# Substitutions in a minibinder against an Actinomycetes VOC family protein

The target was a VOC family protein from Actinomycetes.

Target sequence: MSGRGLLGWPTWVGVVVEDLGSQRRFWGQLLGEPDSDAGPDYVQFDMGDGRRFELIERSKEPEYDRVRFQVGFEVDDIHKVRDELIKRGVEPITEIVADANTPWAYFRDPEGNVFEIKQRTSSTAS

Starting binder: LSNRVVTADEFTDSVLDFYEKHKEKYFTEEEKRAMERFKALVERIYAKGLGPGQASRYFKSRLALANAIVLEVRRRIAAA

Backbone model:
């Protein structure tokens, strides 16, 4: 974070799509075989160096129908970054959540787009 | 929201418990559809029998969106 913004370059980017099956076939031809254990309403491609490209099935609910993409950022200290985002008035939509990998939290921007921060567990060469 | 850390399984349970307790009185029909889709996704992933905290990896962005609905409903309850 020295001399730059609070967040770095995204670790993952997701595109919201209408037809997950046809989009999986399209992107699969370009990126290779997606991960086999993705959920039923999204597809994930491992892009190397800890980076991921995702296809996310569009929600039909009005509050979330406008979402076009999602992004996620690895951070060095999730507690400090979450606190700073909140102090800056950024809307948190989760607590810090621990799963089997690493703690994460989600936020919403003023237009309703969501983004993730997650605790970095190792250095990244990218 | 607090600064405390919760486990993904506890968080998922709390979101679904809040929904089940309040769905008929405080959730709109559109919100109920979204929460039922999320609930069905969670059930499908949990049926895989993964270890503690492993299941949420496959639905965490959906969990975040579901909790955004919960937060909206909580504001609605507080305003009543």
């Amino acid at each position: 974070m020295s001399g730059r913004g609070l967040l770095g370059w995204p670790t993952w980017v997701g595109v919201v799509v209408e037809d997950l099956g046809s989009q999986r076939r399209f992107w699969g031809q370009l990126l290779g075989e997606p991960d086999s254990d993705a959920g039923p309403d999204y597809v994930q491609f491992d892009m190397g160096d800890g980076r991921r490209f995702e296809l996310i099935e569009r929600s039909k609910e009005p509050e979330y129908d406008r979402v076009r993409f999602q992004v996620g950022f690895e951070v060095d200290d999730i507690h400090k970054v979450r606190d700073e985002l909140i102090k800056r008035g950024v809307e948190p939509i989760t607590e810090i959540v621990a799963d089997a990998n690493t703690p994460w939290a989600y936020f919403r921007d003023p237009e309703g787009n969501v983004f993730e921060i997650k605790q970095r567990t190792s250095s990244t060469a990218s | 929201l607090s600064n405390r850390v919760v486990t993904a399984d506890e968080f998922t349970d709390s979101v679904l418990d809040f929904y089940e307790k309040h769905k008929e009185k405080y959730f709109t029909e559109e919100e109920k559809r979204a929460m039922e889709r999320f609930k069905a996704l969670v059930e499908r992933i949990y049926a895989k029998g993964l270890g503690p905290g492993q299941a949420s990896r496959y639905f965490k962005s959906r969990l975040a969106l579901a909790n955004a609905i919960v937060l909206e409903v909580r504001r609605r309850i507080a305003a009543a």

All structures and outcomes here were computed rather than measured, so each binding effect is a prediction.

## Design 1: T7I and R62H

Binder T7 grazed target V97 and A98, while R62, on binder helix 3, hydrogen-bonded to the backbone of target E57. Given T7I and R62H, predicted binding was greatly diminished. The variant could not be placed reliably on the target, leaving the cause unresolved. The starting binder remained the current lead.

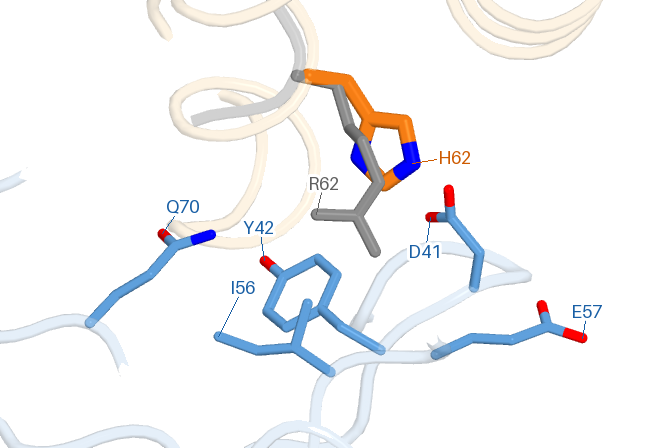
R62H, overlaid on the earlier pose near target E57 and Q70, with the old side chain gray, the new one orange and target residues blue. Only one of the repeated predictions is pictured each time, with dashes for its possible hydrogen bonds; a bond that most other predictions lack is treated as absent in the text.

## Design 2: R62K

The arginine bonded to target E57 became lysine. With R62K, the modelled binder appeared to bind about as tightly, and the lead stood. K62 formed a salt bridge with target D65, suggesting that another long, positive side chain could compensate through a different partner.

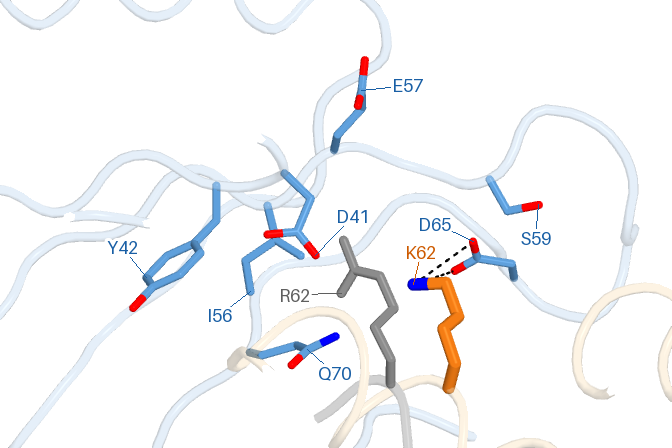
R62K near target E57, D65 and Q70.

## Design 3: V5T

V5, on the binder's strand, rested against target I96. V5T brought essentially no predicted change and was not kept. Threonine, similar in shape to valine, preserved that contact and added a hydrogen bond to target H79, which perhaps only repaid the cost of taking its hydroxyl out of water.

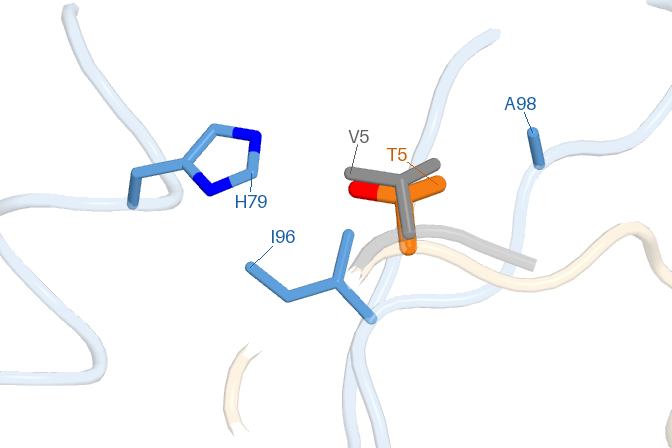
V5T beside target H79, I96 and A98.

## Design 4: R62Q and L63Q

Binder R62 bonded to target E57, and its neighbour L63 lay against target W104. In the variant with glutamine at both positions, predicted recognition was poorer, and the lead stood. Q62 hydrogen-bonded to target D65, while Q63 scarcely reached the tryptophan. Lost charge, lost hydrophobic packing or both could have been responsible.

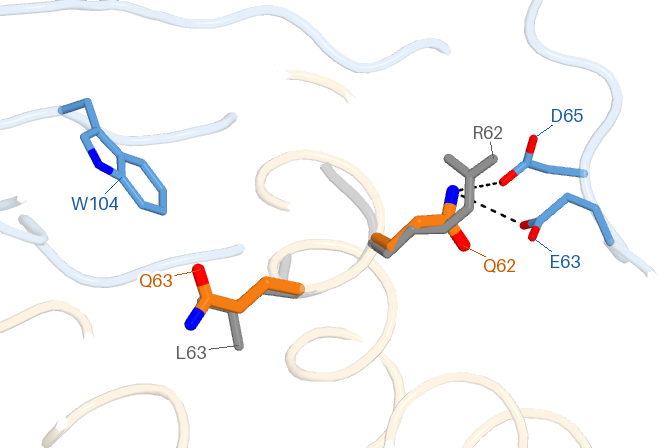
R62Q and L63Q near target D65 and W104, with the old binder overlaid on the new pose.

## Design 5: P52N

P52, in a binder loop, only brushed target A100. Given P52N, expected binding was essentially unaltered, and the substitution was not retained. N52 made no lasting target contact, so the position probably contributed little directly.

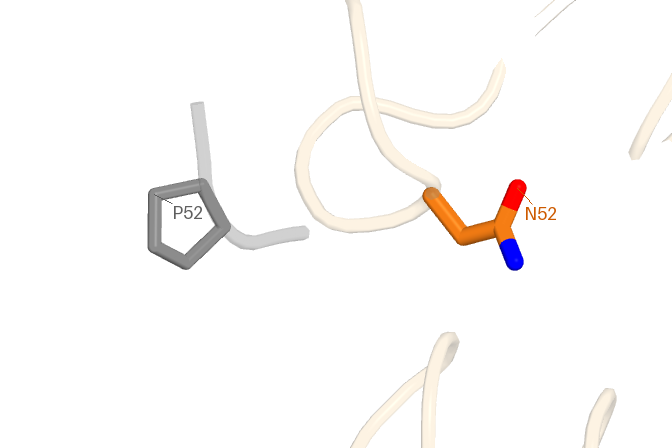
P52N, with the old binder overlaid on the new pose and no target residue close enough to draw.

## Design 6: A64Y

A64, on binder helix 3, nestled against target I93 and Y106. With A64Y, the modelled binder appeared to bind less tightly, so alanine stayed. The tyrosine kept both contacts, reached target V114 and hydrogen-bonded to target Q70. However, binder S61 lost target Y106 and binder A68 lost target I93, suggesting that the ring disturbed the seating of the helix.

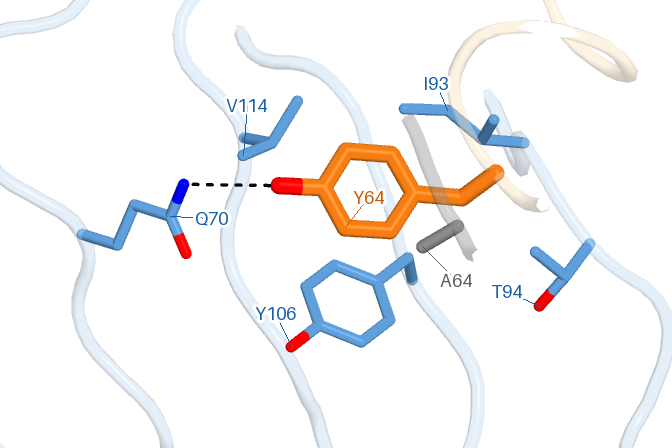
A64Y among target Q70, I93, Y106 and V114.

## Design 7: N3G and L65F

Binder N3, in the opening loop, hydrogen-bonded to target R82 and D83, and L65, on helix 3, touched target V114. N3G with L65F was predicted to match the current lead and was not adopted. The glycine backbone bonded to target E95 instead, while F65 touched target Y64 as well as V114. Gains and losses may have cancelled.

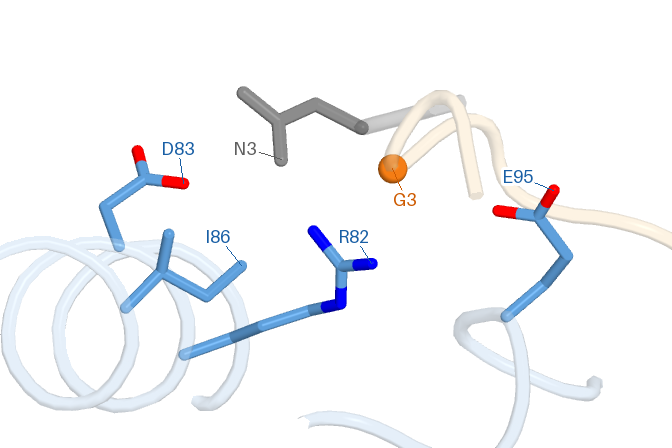
N3G near target R82, D83 and E95.

## Design 8: A8N and L71Q

Binder A8, on helix 1, shared a backbone hydrogen bond with target A98 and touched D99, while L71, on helix 3, covered target I93. In the A8N and L71Q variant, predicted recognition was much poorer, and the lead stood. N8 kept the backbone bond but lost the aspartate contact, and Q71 still met the isoleucine. A polar amide probably suited that hydrophobic surface poorly, though neither substitution was tested alone.

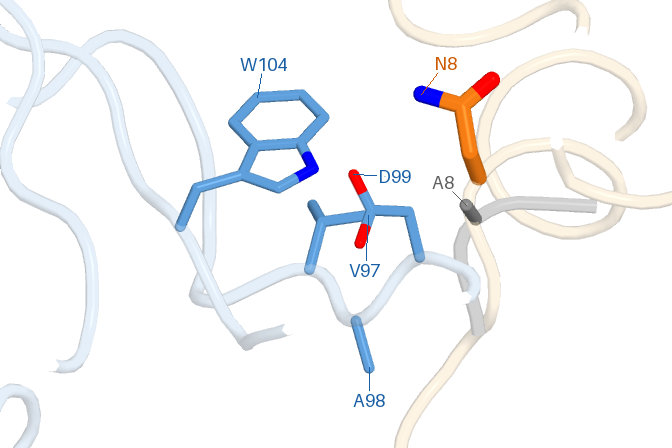
A8N beside target A98 and D99.

## Design 9: A8S and R44K

Binder A8 adjoined target A98 and D99, and R44, on helix 2, touched target P40. Given A8S and R44K, expected binding was about the same, and neither was kept. S8 traded the backbone bond for a hydrogen bond to target D99, and K44 still reached the proline. Both changes were apparently conservative enough to be accommodated.

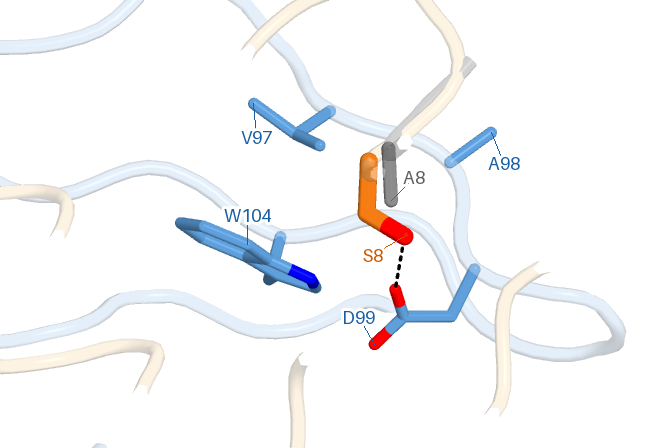
A8S beside target A98 and D99.

## Design 10: R4K and R57E

Binder R4, in the opening loop, formed a salt bridge with target E95, whereas R57, on helix 3, only skimmed target Y42, D99 and N101. With R4K and R57E, the modelled binder appeared to bind more tightly and became the current lead.

K4 lost the salt bridge. Binder E57, however, settled against target W12 and E54, hydrogen-bonded to Y106 and paired with the positive charge of K118. These interactions plausibly outweighed repulsion from nearby target E116, although the two substitutions were not separated.

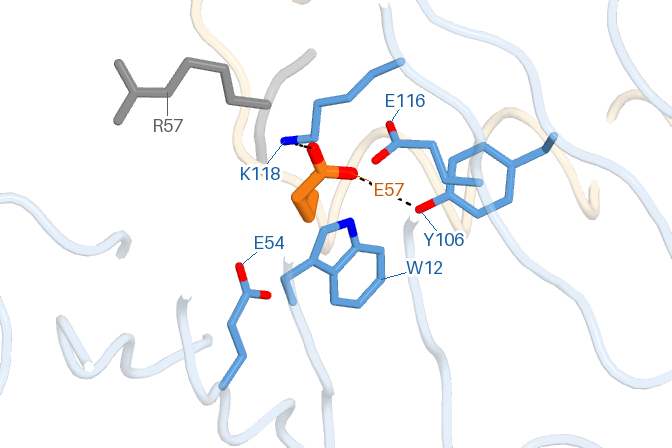
R57E among target W12, E54, Y106, E116 and K118, with the old binder overlaid on the new pose.

## Design 11: A8S and K60T

Binder A8 bonded to the backbone of target A98. K60, on helix 3, formed salt bridges with target D99 and E116 and lay along W104 and Y106. A8S with K60T was a predicted regression from the current lead and was dropped. S8 again bonded to target D99, while T60 kept the aromatic contacts and hydrogen-bonded to target Y106 but lacked the salt bridges. Since A8S had been tolerated in another pairing, the lost charge was the likelier cause.

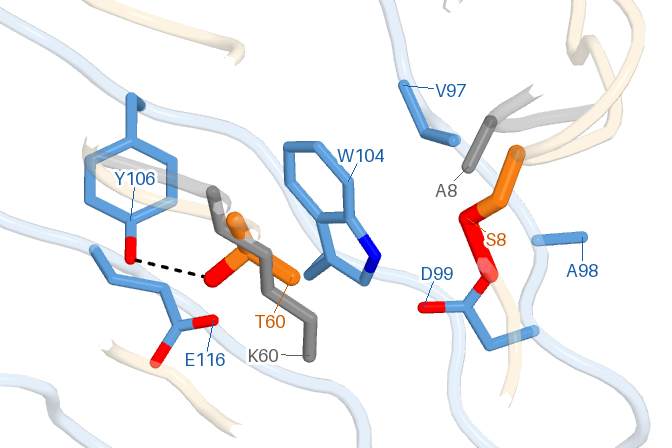
K60T and A8S near target D99, W104, Y106 and E116.

## Design 12: Y58F

Y58, on binder helix 3, contacted target D41, Y42 and I56. In the Y58F variant, predicted recognition was poorer, so tyrosine stayed. Phenylalanine retained the latter two contacts but lost target D41, suggesting that the hydroxyl suited the polar edge of this patch.

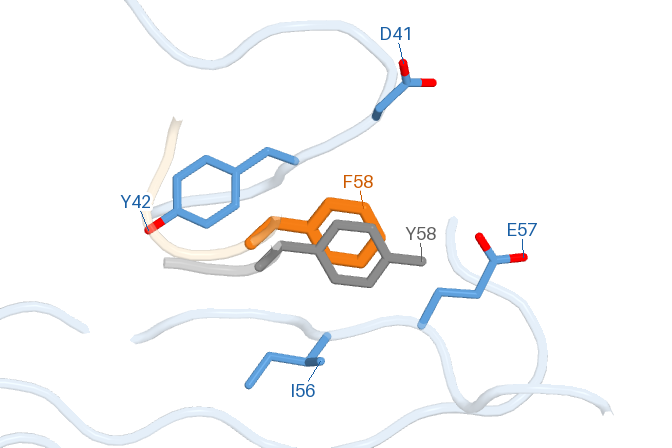
Y58F beside target D41, Y42 and I56.

## Design 13: Y58R

The same tyrosine, spanning target D41, Y42 and I56, became arginine. Given Y58R, expected binding was diminished, and the lead stood. The arginine formed a salt bridge with target D41 and bonded to the backbone of target E57. These polar gains apparently could not replace the ring's packing against target Y42 and I56.

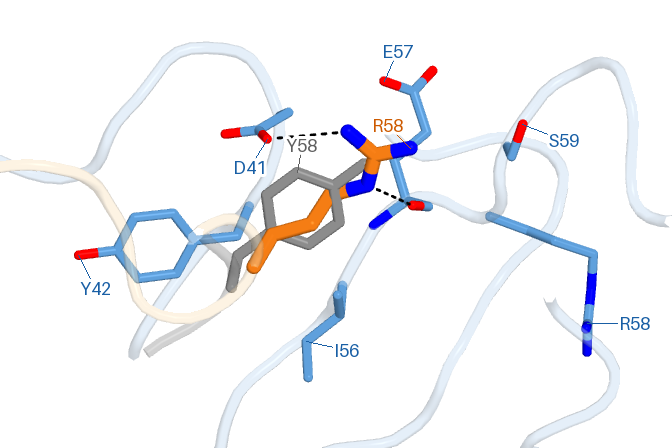
Y58R near target D41, Y42, I56 and E57.

## Design 14: E57S and N67T

Binder E57 engaged target W12, E54, Y106 and K118, while N67, further along helix 3, bonded to the backbone of target I93. With E57S and N67T, the modelled binder appeared to bind far less tightly, and both were discarded. S57 made only a hydrogen bond to target E54, and T67 touched the isoleucine without bonding to it. The lost salt bridge and backbone bond may both have mattered.

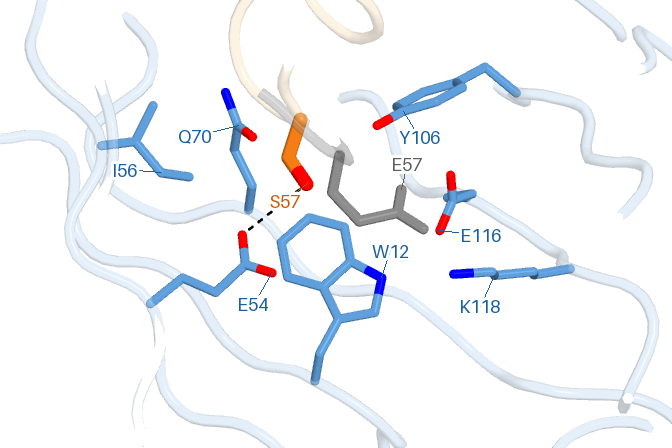
E57S near target W12, E54, Y106 and K118.

## Design 15: E57Y

The binder glutamate paired with target K118 became tyrosine. E57Y was a large predicted regression from the current lead and was not kept. The ring lay against target W12, E116 and K118 and hydrogen-bonded to the lysine. Neutral bulk thus seemed a poor replacement for a negative charge.

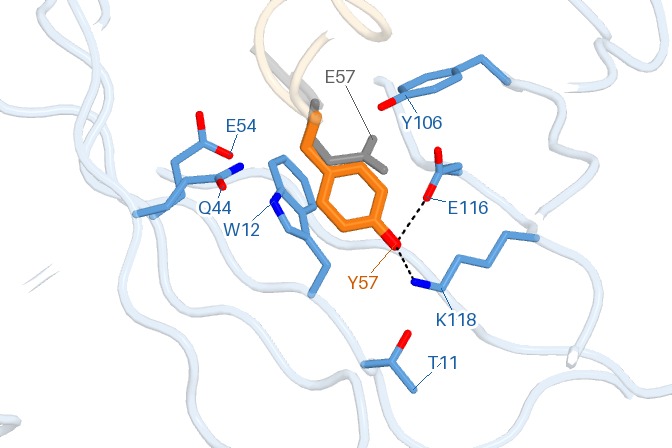
E57Y among target W12, E116 and K118.

## Design 16: Y58I and N67S

Binder Y58 touched target D41, Y42 and I56, and binder N67 bonded to the backbone of target I93. In the Y58I and N67S variant, predicted recognition was much poorer, and the lead stood. S67 preserved the bond, but I58 reached only target I56. Reduced coverage fitted the other results at position 58, although N67S could have contributed.

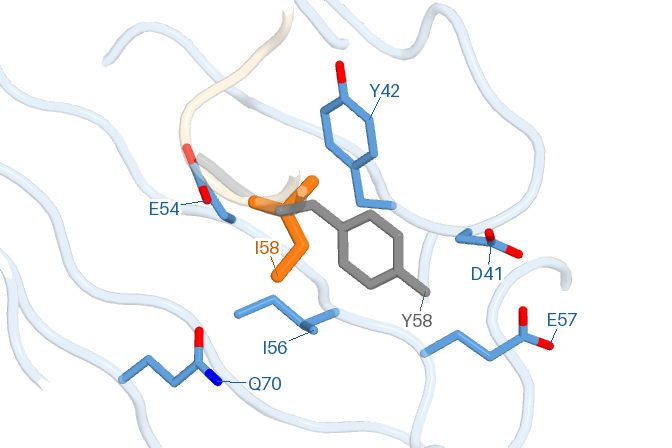
Y58I near target D41, Y42 and I56.

## Design 17: R37H and A68V

R37, on binder helix 2, touched target E61, and A68, on helix 3, touched target I93. Given R37H and A68V, expected binding was diminished, and neither was retained. Both contacts persisted, and V68 also reached target R108, so these contacts did not explain the decline.

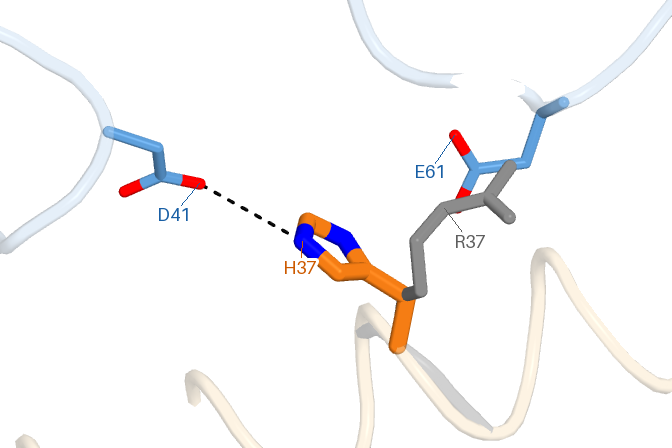
R37H near target D41 and E61, with the old binder overlaid on the new pose.

## Design 18: E72R

E72, on binder helix 3, had no persistent target contact. With E72R, the modelled binder appeared to bind more tightly and became the current lead. R72 formed a salt bridge with target E63, and binder E30 and E31 came to rest against target P62. Reversing the charge probably made this part of the binder a better match for the target's acidic loop.

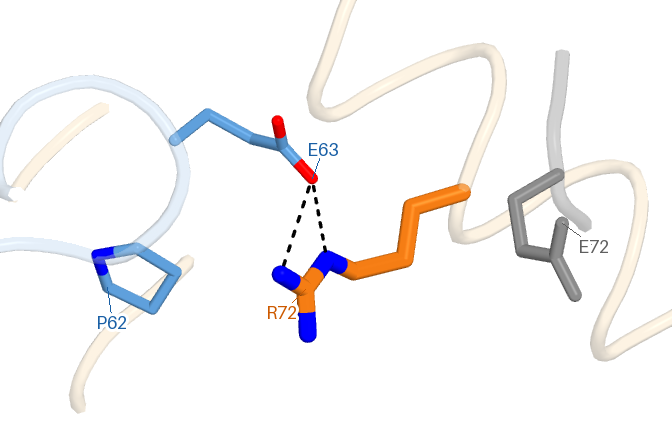
E72R beside target P62 and E63.

## Design 19: E30V and R62I

E30, on binder helix 2, touched target P62. Binder R62 now lay against target Y64, made a backbone hydrogen bond to it and also bonded to target Q70. E30V with R62I was a large predicted regression and was dropped. V30 kept the proline contact, while I62 kept the tyrosine contact but lost both bonds. That loss was a plausible cause, though E30V could not be excluded.

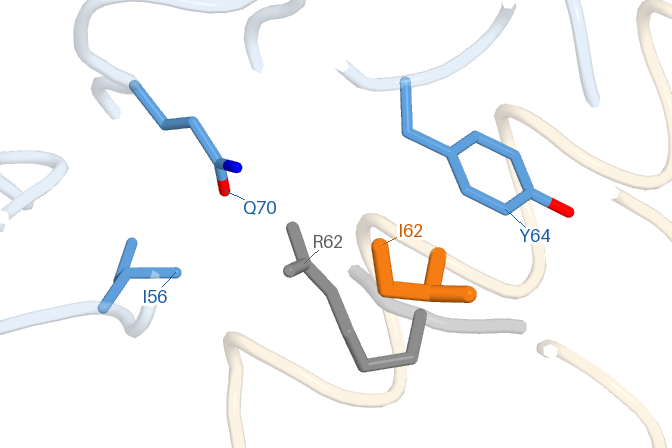
R62I near target I56, Y64 and Q70.

## The final design

The best design carried R4K, R57E and E72R. It was predicted to bind far better than the starting binder, through a confidently modelled interface.

Final binder: LSNKVVTADEFTDSVLDFYEKHKEKYFTEEEKRAMERFKALVERIYAKGLGPGQASEYFKSRLALANAIVLRVRRRIAAA

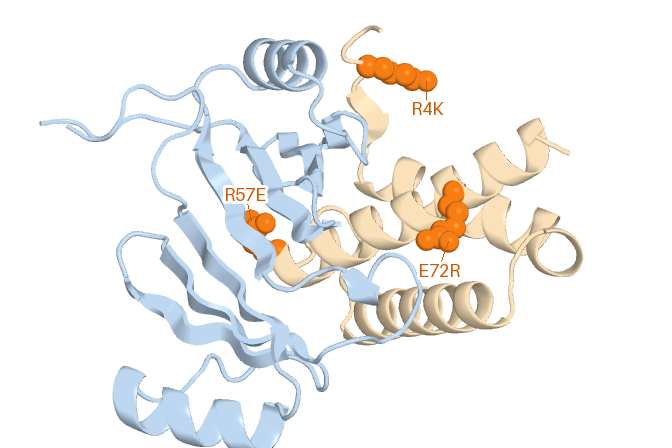
The whole final complex, with the target pale blue, the binder pale orange and side chains that differ from the start as orange spheres.

## What this target wants from a binder

The predictions favored charges matched to their local partners along binder helix 3: glutamate at 57 for target K118, lysine at 60 for target D99 and E116, and arginine at 72 for target E63. Position 62 seemed to suit a long, positive side chain, either arginine or lysine.

Around these charges, the favored binder kept tyrosine at 58 against target Y42, a small alanine at 64 against target I93 and Y106, and leucines at 63 and 71 over target W104 and I93. Binder V6 and A8 paired with the target backbone at I96 and A98, and binder N67 bonded to it at I93.

The predictions argued against removing the charge at binder position 57, replacing the tyrosine at 58 or crowding 64 with a large ring. Less directly, since these changes came in pairs, they disfavored neutral residues at 60 and 62 and polar ones at 63 and 71.